Side-chain changes in a nanobody modelled against an IS110 family transposase

The target was an IS110 family transposase, possibly a single domain of it: MKYYSGLDVSLKETFISIVDEKGKIVKEEVVASESDAIAKCLLDQDKRYEVIGIESGQLSISMCKELRSFGLPVVCVDARHMAAALDFFRN

The binder, a nanobody numbered sequentially along its chain, started as: QVQLVESGGGLVRTGGSLRLSCAASGSSAGIIQRKWYRQAPGLQREWIATINSNGIILYASSVEGRFTGSRENEETVYLYLNNLEPEDTAVYYCEVQNGFPQRSYWGQGTQVTVSS

Co-folded model of the target and the binder:
């Protein structure tokens, strides 16, 4: 089973969504906007992520780099690109 | 190609300690991070710890405070298992991820058995 995740990073909190390859939402969670908190949440699911999208912004590039250092396949995308990618895998 | 050898497992009593090691060898692939997992008979694999390329370590809540990871060098990492309990009995695996998209390499595992 292949999985995908979207990260909506705000100043204090990050919304994490995880979907499977059939487009089913398998988890949604809110964590602190810290790379270790986000990474721990994603790692605790024990899933192989094909891609993890983070919405681009002033802080998203540094967050992307930090999360990638934990072996997570994070890429920075704009909001329309992220939504399209998640909708593609939902179907 | 990355080859992994886990070692350091064994039989210990409750409250005992072990040091596991994960040695990676192979050609030019950049190693981004190391992960430790364990799998007890009949259970799903459980994530234990991740050591990133900068030496920062995250632990699963089930082992935080008892297990300590360290990086010796680019090729070898350790996992120190302290205050072991019978539920820690499992085969412990090291995973290496490199590149993007990520490729995963696994070792054969090392058995840890904790007797009461």
């Amino acid at each position: 089973m292949k999985y995908y995740s979207g990260l909506d990073v705000s100043l204090k909190e990050t919304f994490i969504s995880i979907v499977d390859e059939k487009g089913k939402i398998v988890k949604e969670e809110v964590v602190a906007s810290e790379s270790d908190a986000i990474a721990k949440c994603l790692l605790d699911q024990d899933k192989r992520y094909e891609v993890i999208g983070i919405e681009s912004g002033q802080l998203s590039i540094s967050m992307c780099k930090e999360l990638r250092s934990f072996g997570l396949p994070v890429v920075c995308v704009d909001a329309r690109h992220m939504a399209a990618a998640l909708d593609f895998f939902r179907n | 190609q990355v080859q992994l050898v886990e070692s350091g497992g064994g039989l210990v009593r409750t409250g005992g300690s072990l040091r596991l090691s994960c040695a990676a060898s192979g050609s030019s692939a950049g190693i981004i991070q190391r992960k430790w997992y364990r799998q007890a008979p009949g259970l799903q694999r459980e994530w234990i710890a991740t050591i990133n390329s900068n030496g920062i370590i995250l632990y699963a809540s089930s082992v935080e405070g008892r297990f300590t990871g360290s990086r010796e060098n680019e090729e070898t990492v350790y996992l120190y298992l302290n205050n072991l309990e019978p539920e820690d009995t499992a085969v412990y695996y090291c995973e290496v991820q490199n590149g993007f998209p990520q490729r995963s390499y696994w070792g054969q595992g090392t058995q840890v058995t904790v007797s009461s």

All structures were computed rather than measured, so every effect on binding described here is a prediction.

The first mutant was Ser28Leu+Phe100Glu+Gln102Met. In the binder's CDR1, Ser28 made no steady contact. In CDR3, Phe100 lay against target Pro73 and Val75, while Gln102 touched target Pro73 and hydrogen-bonded to the backbone of target Gly71. Predicted binding was essentially unchanged, and the starting design remained the incumbent, the best design so far. Glu100 formed a salt bridge with target Arg68, Met102 rested on target Arg68, Gly71, Leu72 and Pro73, and Leu28 stayed free. The contacts gained may have offset those surrendered.

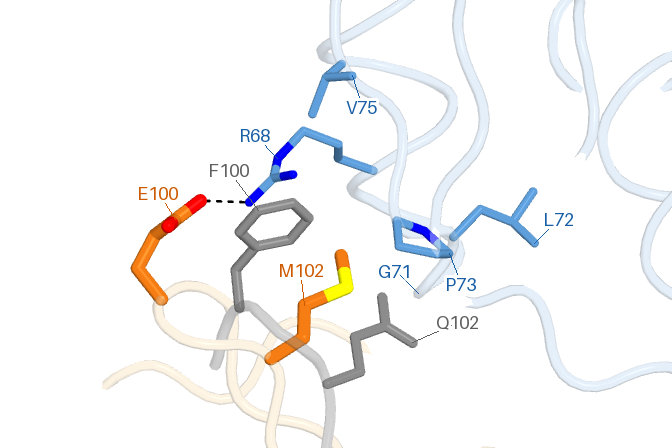
Gln102Met and Phe100Glu near target Arg68, Pro73 and Val75, with old side chains in gray, new ones in orange and target residues in blue. The close-ups each come from a single predicted structure, whose polar contacts are dashed; the discussion ignores those that don't recur across predictions.

Asn52Leu+Ser53Gly+Tyr59His altered CDR2. Asn52 had hydrogen-bonded to target Ser69 and packed against it and target Phe70, Ser53 had grazed the same serine, and the Tyr59 backbone had bonded to target Lys40. Predicted binding was far weaker, and the mutant could not be placed reliably on the target. Leucine cannot supply asparagine's side-chain hydrogen bond, which was one possible cause.

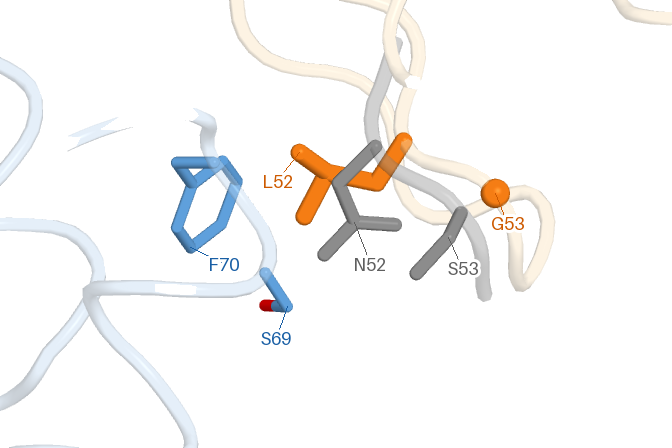
Asn52Leu and Ser53Gly laid onto the earlier design's pose beside target Ser69 and Phe70.

Asn52Pro+Ser53Phe+Phe100Tyr replaced the same two neighbors of target Ser69, along with the CDR3 ring resting on target Pro73 and Val75. The combination was expected to reduce affinity, and no dependable binding arrangement emerged. Proline also lacks a polar side chain and restricts the backbone, so it may have disturbed CDR2.

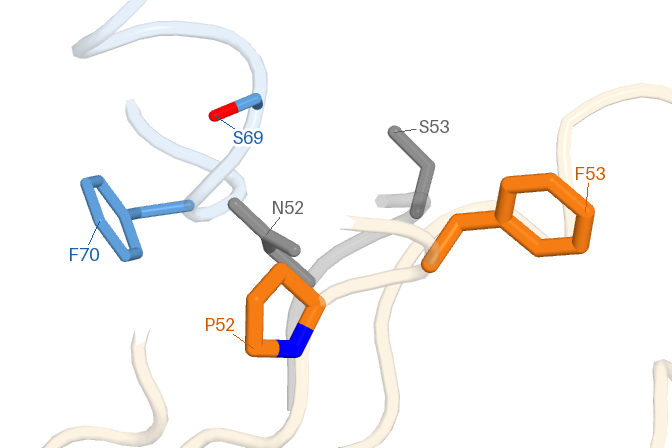
Asn52Pro and Ser53Phe beside target Ser69 and Phe70.

In Gln33Ala+Gly99Glu+Pro101Thr, the CDR1 residue Gln33 had touched target Phe70 and Gly71, whereas the two CDR3 residues had no steady partners. The modelled interface improved, and this mutant became the incumbent. Ala33 still met target Phe70, Glu99 brushed target Arg68, and Thr101 stayed free. Framework Trp47 gained a backbone hydrogen bond to target Asp46, while Gln102 lost its bond to target Gly71. A smaller residue beside the ring may have helped, as may exchanging glycine and proline in CDR3, but the contributions could not be separated.

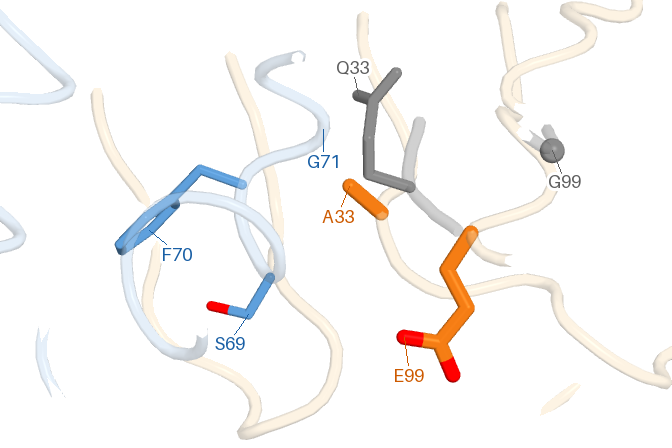
Gln33Ala and Gly99Glu near target Ser69, Phe70 and Gly71.

Ala33Glu changed only the alanine touching target Phe70. It was computed to be unfavorable. Glu33 reached both target Phe70 and Gly71, and binder Lys35 gained contact with target Leu43. The extra contacts probably did not repay the cost of putting a carboxylate against a nonpolar ring.

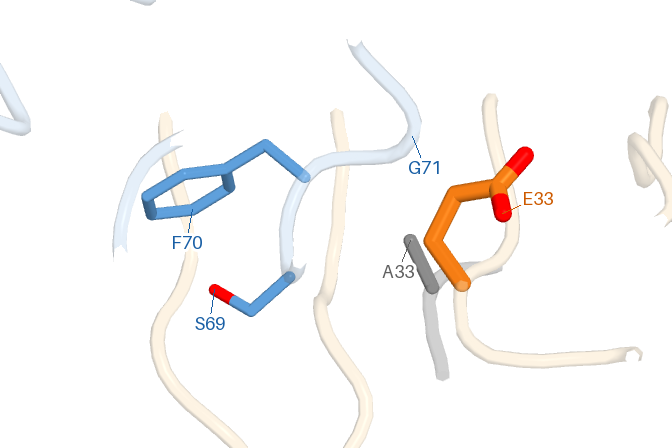
Ala33Glu beside target Ser69, Phe70 and Gly71.

Thr50Ala+Asn52Tyr+Tyr59Ile involved three CDR2 residues: Thr50 lay against target Phe70, Asn52 bonded to target Ser69, and the Tyr59 backbone bonded to target Lys40. Predicted binding was weaker. Ala50 lost its contact, Tyr52 bonded to the backbone of target Phe70 instead of the serine, and Ile59 only skimmed the lysine. Binder Ala33 also left the ring, and binder Glu95 lost a salt bridge with target Arg48, suggesting a broadly loosened fit.

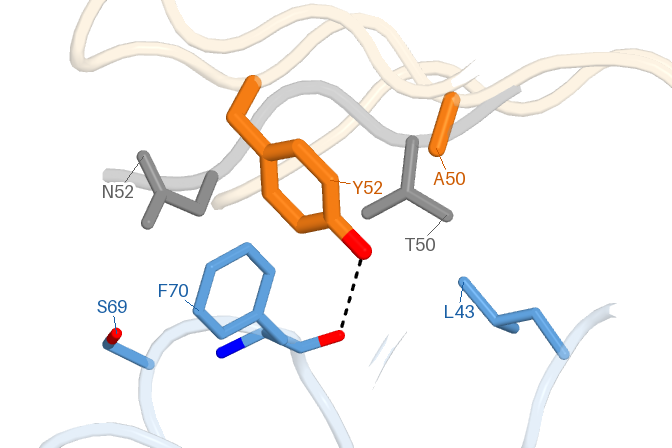
Asn52Tyr and Thr50Ala near target Leu43, Ser69 and Phe70.

Thr50Trp put an indole in place of the threonine against target Phe70. The modelled interface deteriorated sharply, leaving no trustworthy pose. There was probably too little room for so large a side chain.

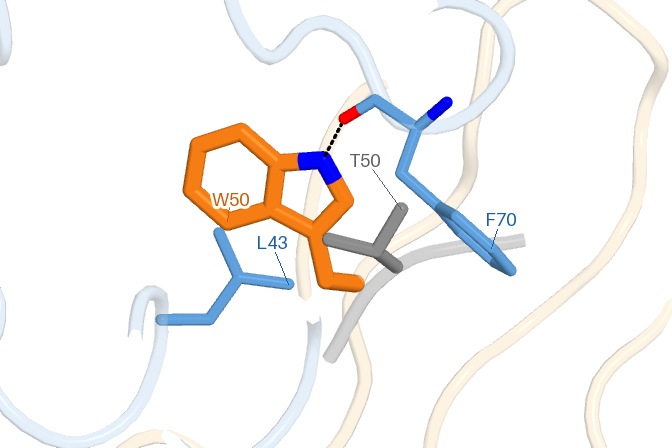
Thr50Trp beside target Leu43 and Phe70.

Thr50Ile replaced that threonine, still against target Phe70, with another beta-branched residue. This was expected to reduce affinity. Ile50 touched target Leu43 as well as Phe70, and binder Ile32 reached target Gly71, so the contacts did not explain the loss. Together with the tryptophan result, it suggested a site that preferred threonine's small size or its hydroxyl.

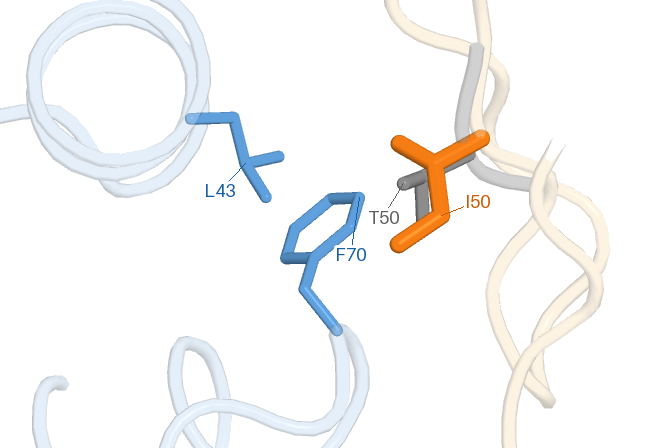
Thr50Ile beside target Leu43 and Phe70.

Lys35Arg+Leu58Lys+Ser104Arg touched all three CDRs. Lys35 had bonded to the backbone of target Gly71, Leu58 had packed against target Asp36, Ala39 and Phe70, and Ser104 had grazed target Arg48. Predicted binding was much weaker. The pose shifted, with Arg35 bonding to the backbone of target Phe70 and Gly71, and Lys58 and Arg104 forming salt bridges with target Glu66 and Asp46, respectively. Binder Ile56 left target Phe70, and the backbone bonds of binder Trp47 and Tyr59 disappeared. The new ion pairs apparently could not replace the original fit.

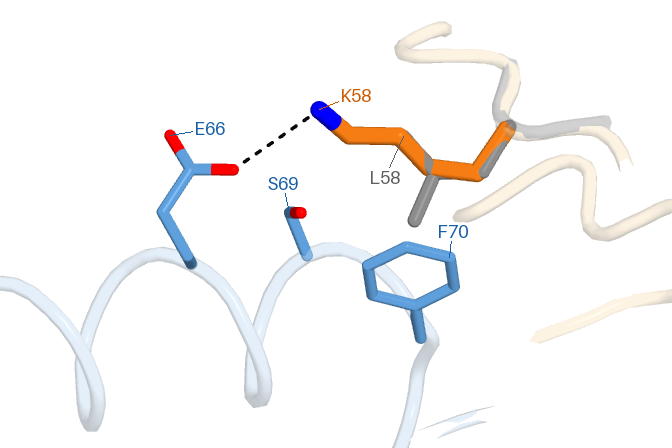
Leu58Lys near target Glu66, Ser69 and Phe70, with the old binder laid onto the new pose.

In Ala29Asn+Gln102Met+Ser104Ala, the CDR1 alanine had no steady partner, while Gln102 and Ser104 lightly touched target Pro73 and Arg48, respectively. The set was computed to be about neutral and was not kept. Met102 settled against the proline, Ala104 still brushed the arginine, and Asn29 stayed free. Any benefit from the methionine may have been cancelled by its companions.

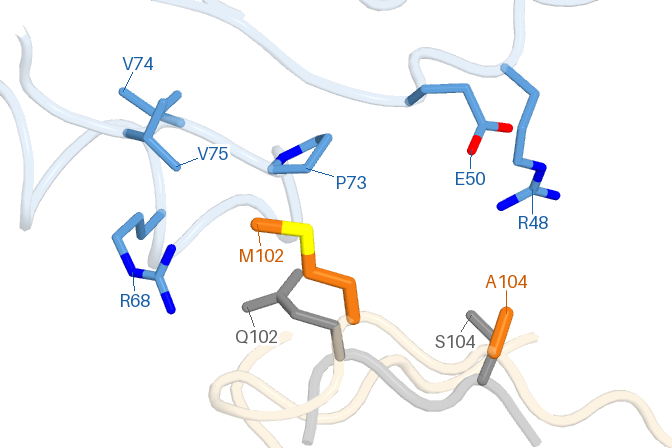
Gln102Met and Ser104Ala near target Arg48, Arg68 and Pro73.

Lys35Tyr+Asn52Ser+Ser53Glu replaced the residues bonded to target Gly71 and Ser69, plus the serine grazing the latter. The modelled interface deteriorated. Tyr35 bonded to the backbone of target Phe70 and Gly71, and Glu53 made a backbone-to-backbone bond with target Ser69. However, Ser52 retained only its contact with target Phe70, and binder Thr50 lost that ring. Serine may have been too short to do asparagine's job.

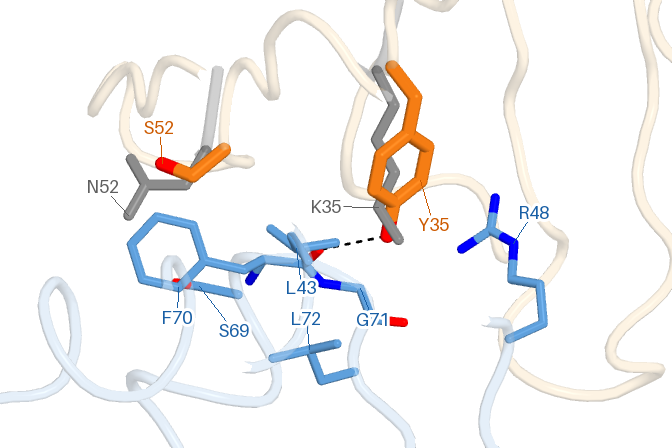
Lys35Tyr and Asn52Ser near target Ser69, Phe70 and Gly71.

Ile32Val+Leu58Gly+Tyr59Arg changed the CDR1 isoleucine against target Ser69, the leucine spanning target Asp36, Ala39 and Phe70, and the tyrosine whose backbone held target Lys40. It was expected to reduce affinity greatly, and no reliable complex was obtained. Glycine may have left a cavity where leucine had bridged two helical segments of the target.

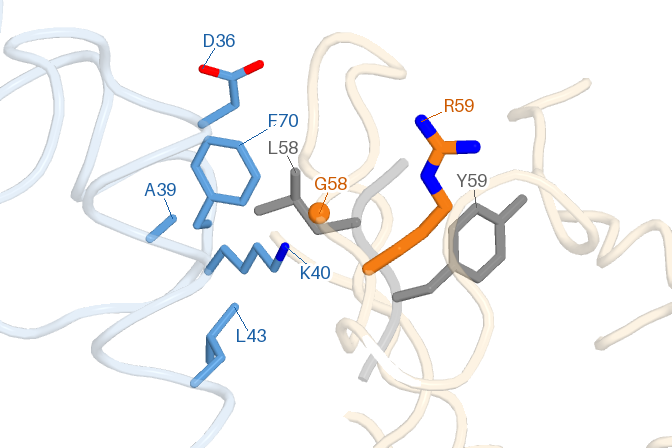
Leu58Gly and Tyr59Arg near target Asp36, Ala39, Lys40 and Phe70.

Ala33Ser+Asn52Leu+Ser53Tyr altered three residues that together contacted target Ser69 and Phe70. It was computed to be strongly unfavorable, with no convincing placement. Every mutant replacing Asn52 had now fared worse, which pointed to its hydrogen bond, although it had never been changed alone.

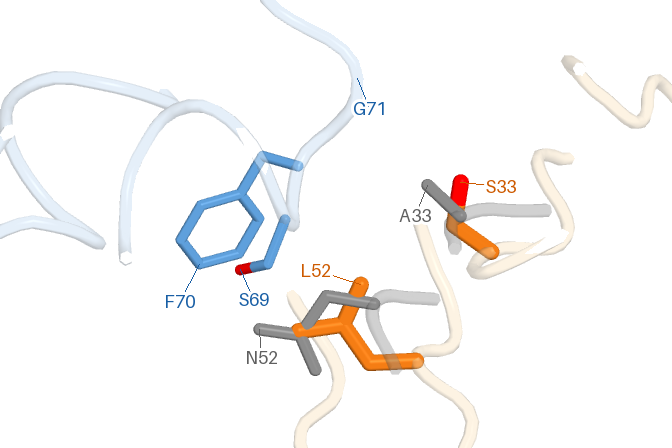
Asn52Leu and Ala33Ser near target Ser69, Phe70 and Gly71.

In Ile32Leu+Leu58Gly+Ser104Thr, Ile32 had touched target Ser69, Leu58 target Asp36, Ala39 and Phe70, and Ser104, faintly, target Arg48. Predicted binding was far weaker, and the pose was again uncertain. With the other changes conservative, loss of the Leu58 side chain was the likeliest cause, though both glycine mutants also altered Ile32.

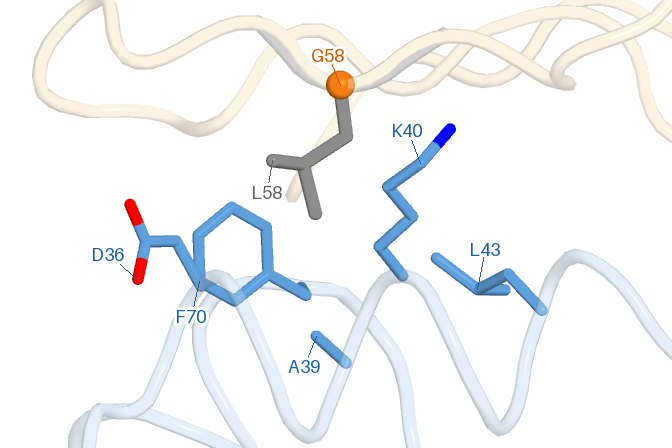
Leu58Gly laid onto the earlier design's pose near target Asp36, Ala39 and Phe70.

Gln102Met was then made alone, at the CDR3 glutamine that grazed target Pro73. It was expected to enhance affinity, and the mutant became the incumbent. Met102 packed against target Gly71 and Pro73, binder Gln97 also reached that glycine, and framework Tyr37 gained a hydrogen bond to target Arg48. A flexible nonpolar chain probably suited this loop better than an amide, a benefit that other changes may have masked in the earlier combinations.

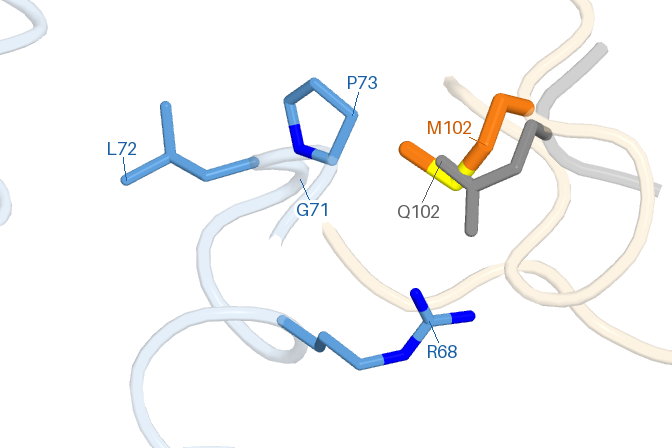
Gln102Met beside target Arg68, Gly71, Leu72 and Pro73.

In Ser28Leu+Ile32Tyr+Phe100Asp, only Ile32, against target Ser69, had a steady contact in the incumbent. The modelled interface deteriorated. Tyr32 still touched the serine, Leu28 and Asp100 stayed free, and binder Glu99 reached target Gly71. However, binder Tyr37, Ser61 and Gln97 lost their contacts with target Arg48, Asp44 and Gly71, respectively. These distant losses suggested a small repositioning whose source was unclear.

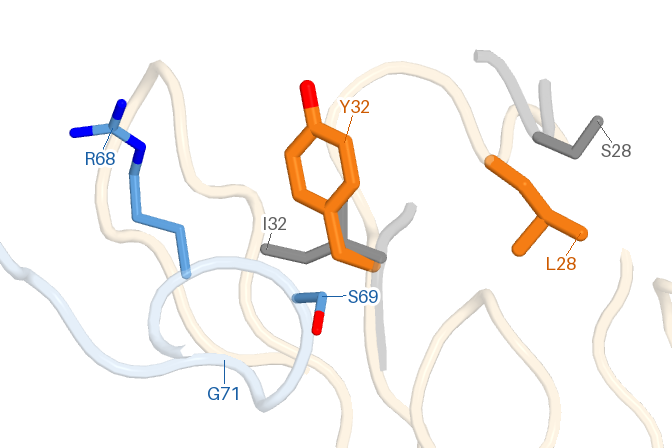
Ile32Tyr and Ser28Leu, with target Arg68, Ser69 and Gly71.

Gly55Asp changed a CDR2 glycine with no steady target contact. Predicted binding stayed about the same, and the incumbent was retained. Asp55 found no partner either and probably faced solvent.

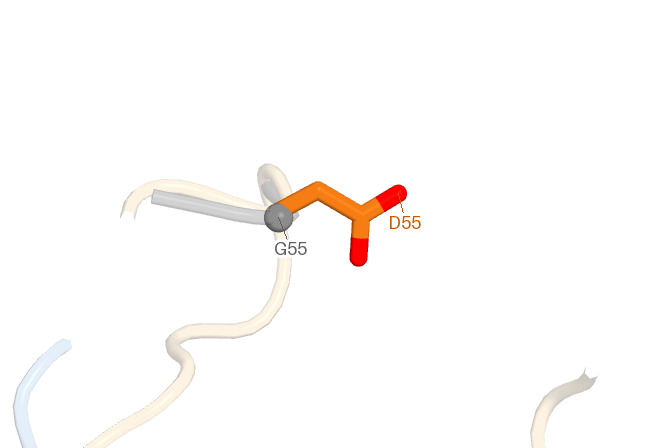
Gly55Asp, with no target residue close enough to be drawn.

Leu58Thr shortened the side chain lying across target Asp36, Ala39 and Phe70. The change was computed to be unfavorable. Thr58 touched target Lys40 and Phe70 but no longer Asp36 or Ala39, and binder Gln97 lost target Gly71. This single change supported what the lysine and glycine mutants had implied, that the site needed leucine's nonpolar bulk.

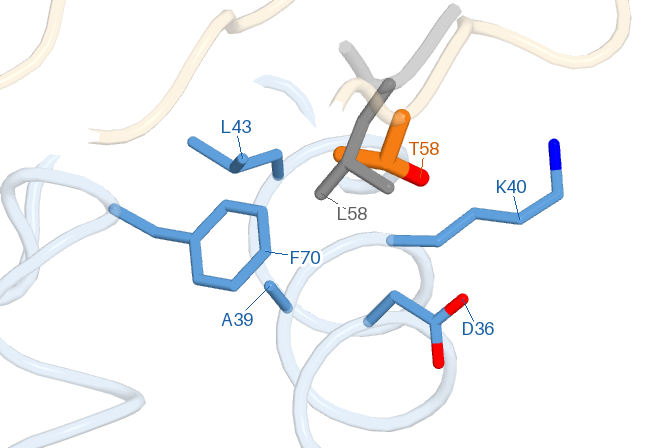
Leu58Thr near target Asp36, Ala39, Lys40 and Phe70.

Ser28Leu+Ile31Lys+Gln97Val changed two CDR1 residues without steady contacts and the CDR3 glutamine against target Gly71. Predicted binding was stronger, and the mutant became the incumbent. Val97 kept the glycine contact, while Leu28 and Lys31 stayed free. Binder Leu58, Ser61 and Glu99 gained contacts with target Lys40, Asp44 and Arg68, respectively, although binder Ile32 and Ser104 lost theirs with target Ser69 and Arg48. Compact valine may have allowed closer seating, but none of the three changes was tested alone.

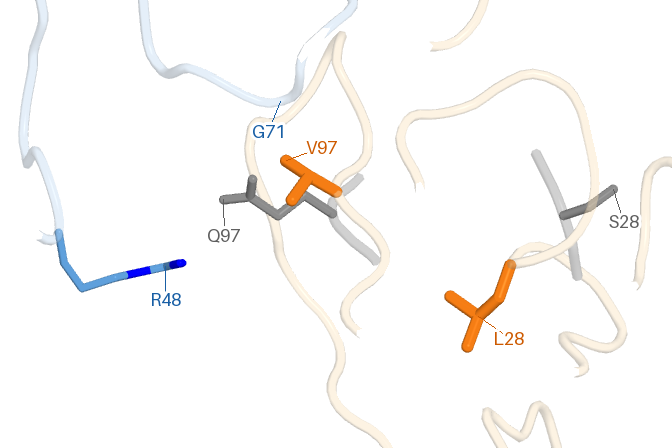
Gln97Val and Ser28Leu, with target Arg48 and Gly71.

This mutant was the best design overall, carrying Ser28Leu+Ile31Lys+Gln33Ala+Gln97Val+Gly99Glu+Pro101Thr+Gln102Met. Its interface was modelled with confidence, and its predicted binding was far stronger than that of the starting design.

Its sequence was: QVQLVESGGGLVRTGGSLRLSCAASGSLAGKIARKWYRQAPGLQREWIATINSNGIILYASSVEGRFTGSRENEETVYLYLNNLEPEDTAVYYCEVVNEFTMRSYWGQGTQVTVSS

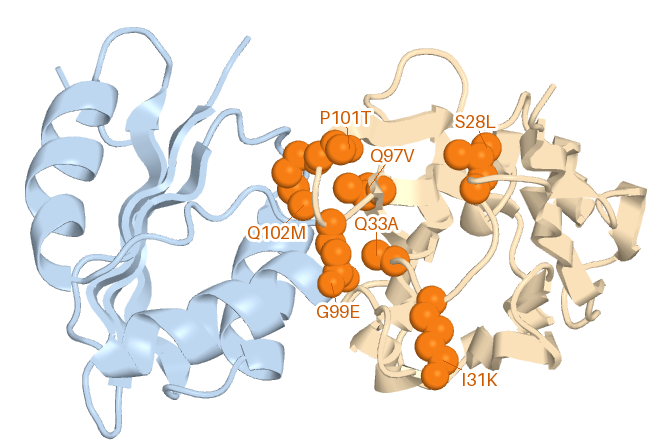
The whole final complex, with the target in pale blue, the binder in pale orange and side chains that differ from the start as orange spheres.

Against this target, the predictions favored a close fit around its Phe70, built from binder Ala33, Thr50, Asn52, Ile56 and Leu58. Position 33 suited a small uncharged residue, position 50 threonine rather than anything larger, and position 58 a substantial nonpolar side chain. Position 52 appeared to need an amide that could bond to target Ser69. Along the target's Gly71 to Pro73 loop, the predictions favored methionine at binder position 102 and, less certainly, valine at 97.

Around this core, the best model paired binder Glu64 with target Lys40, Ser61 with target Lys40 and Asp44, and Tyr37 and Glu95 with target Arg48. Binder Trp47 covered target Leu43 and Asp44, while the backbones of binder Tyr59, Glu99 and Phe100 held target Lys40 and Arg68. Most of these pairings were never tested individually. The predictions argued against crowding target Phe70, placing charge against it, or trading its nonpolar cover for new salt bridges.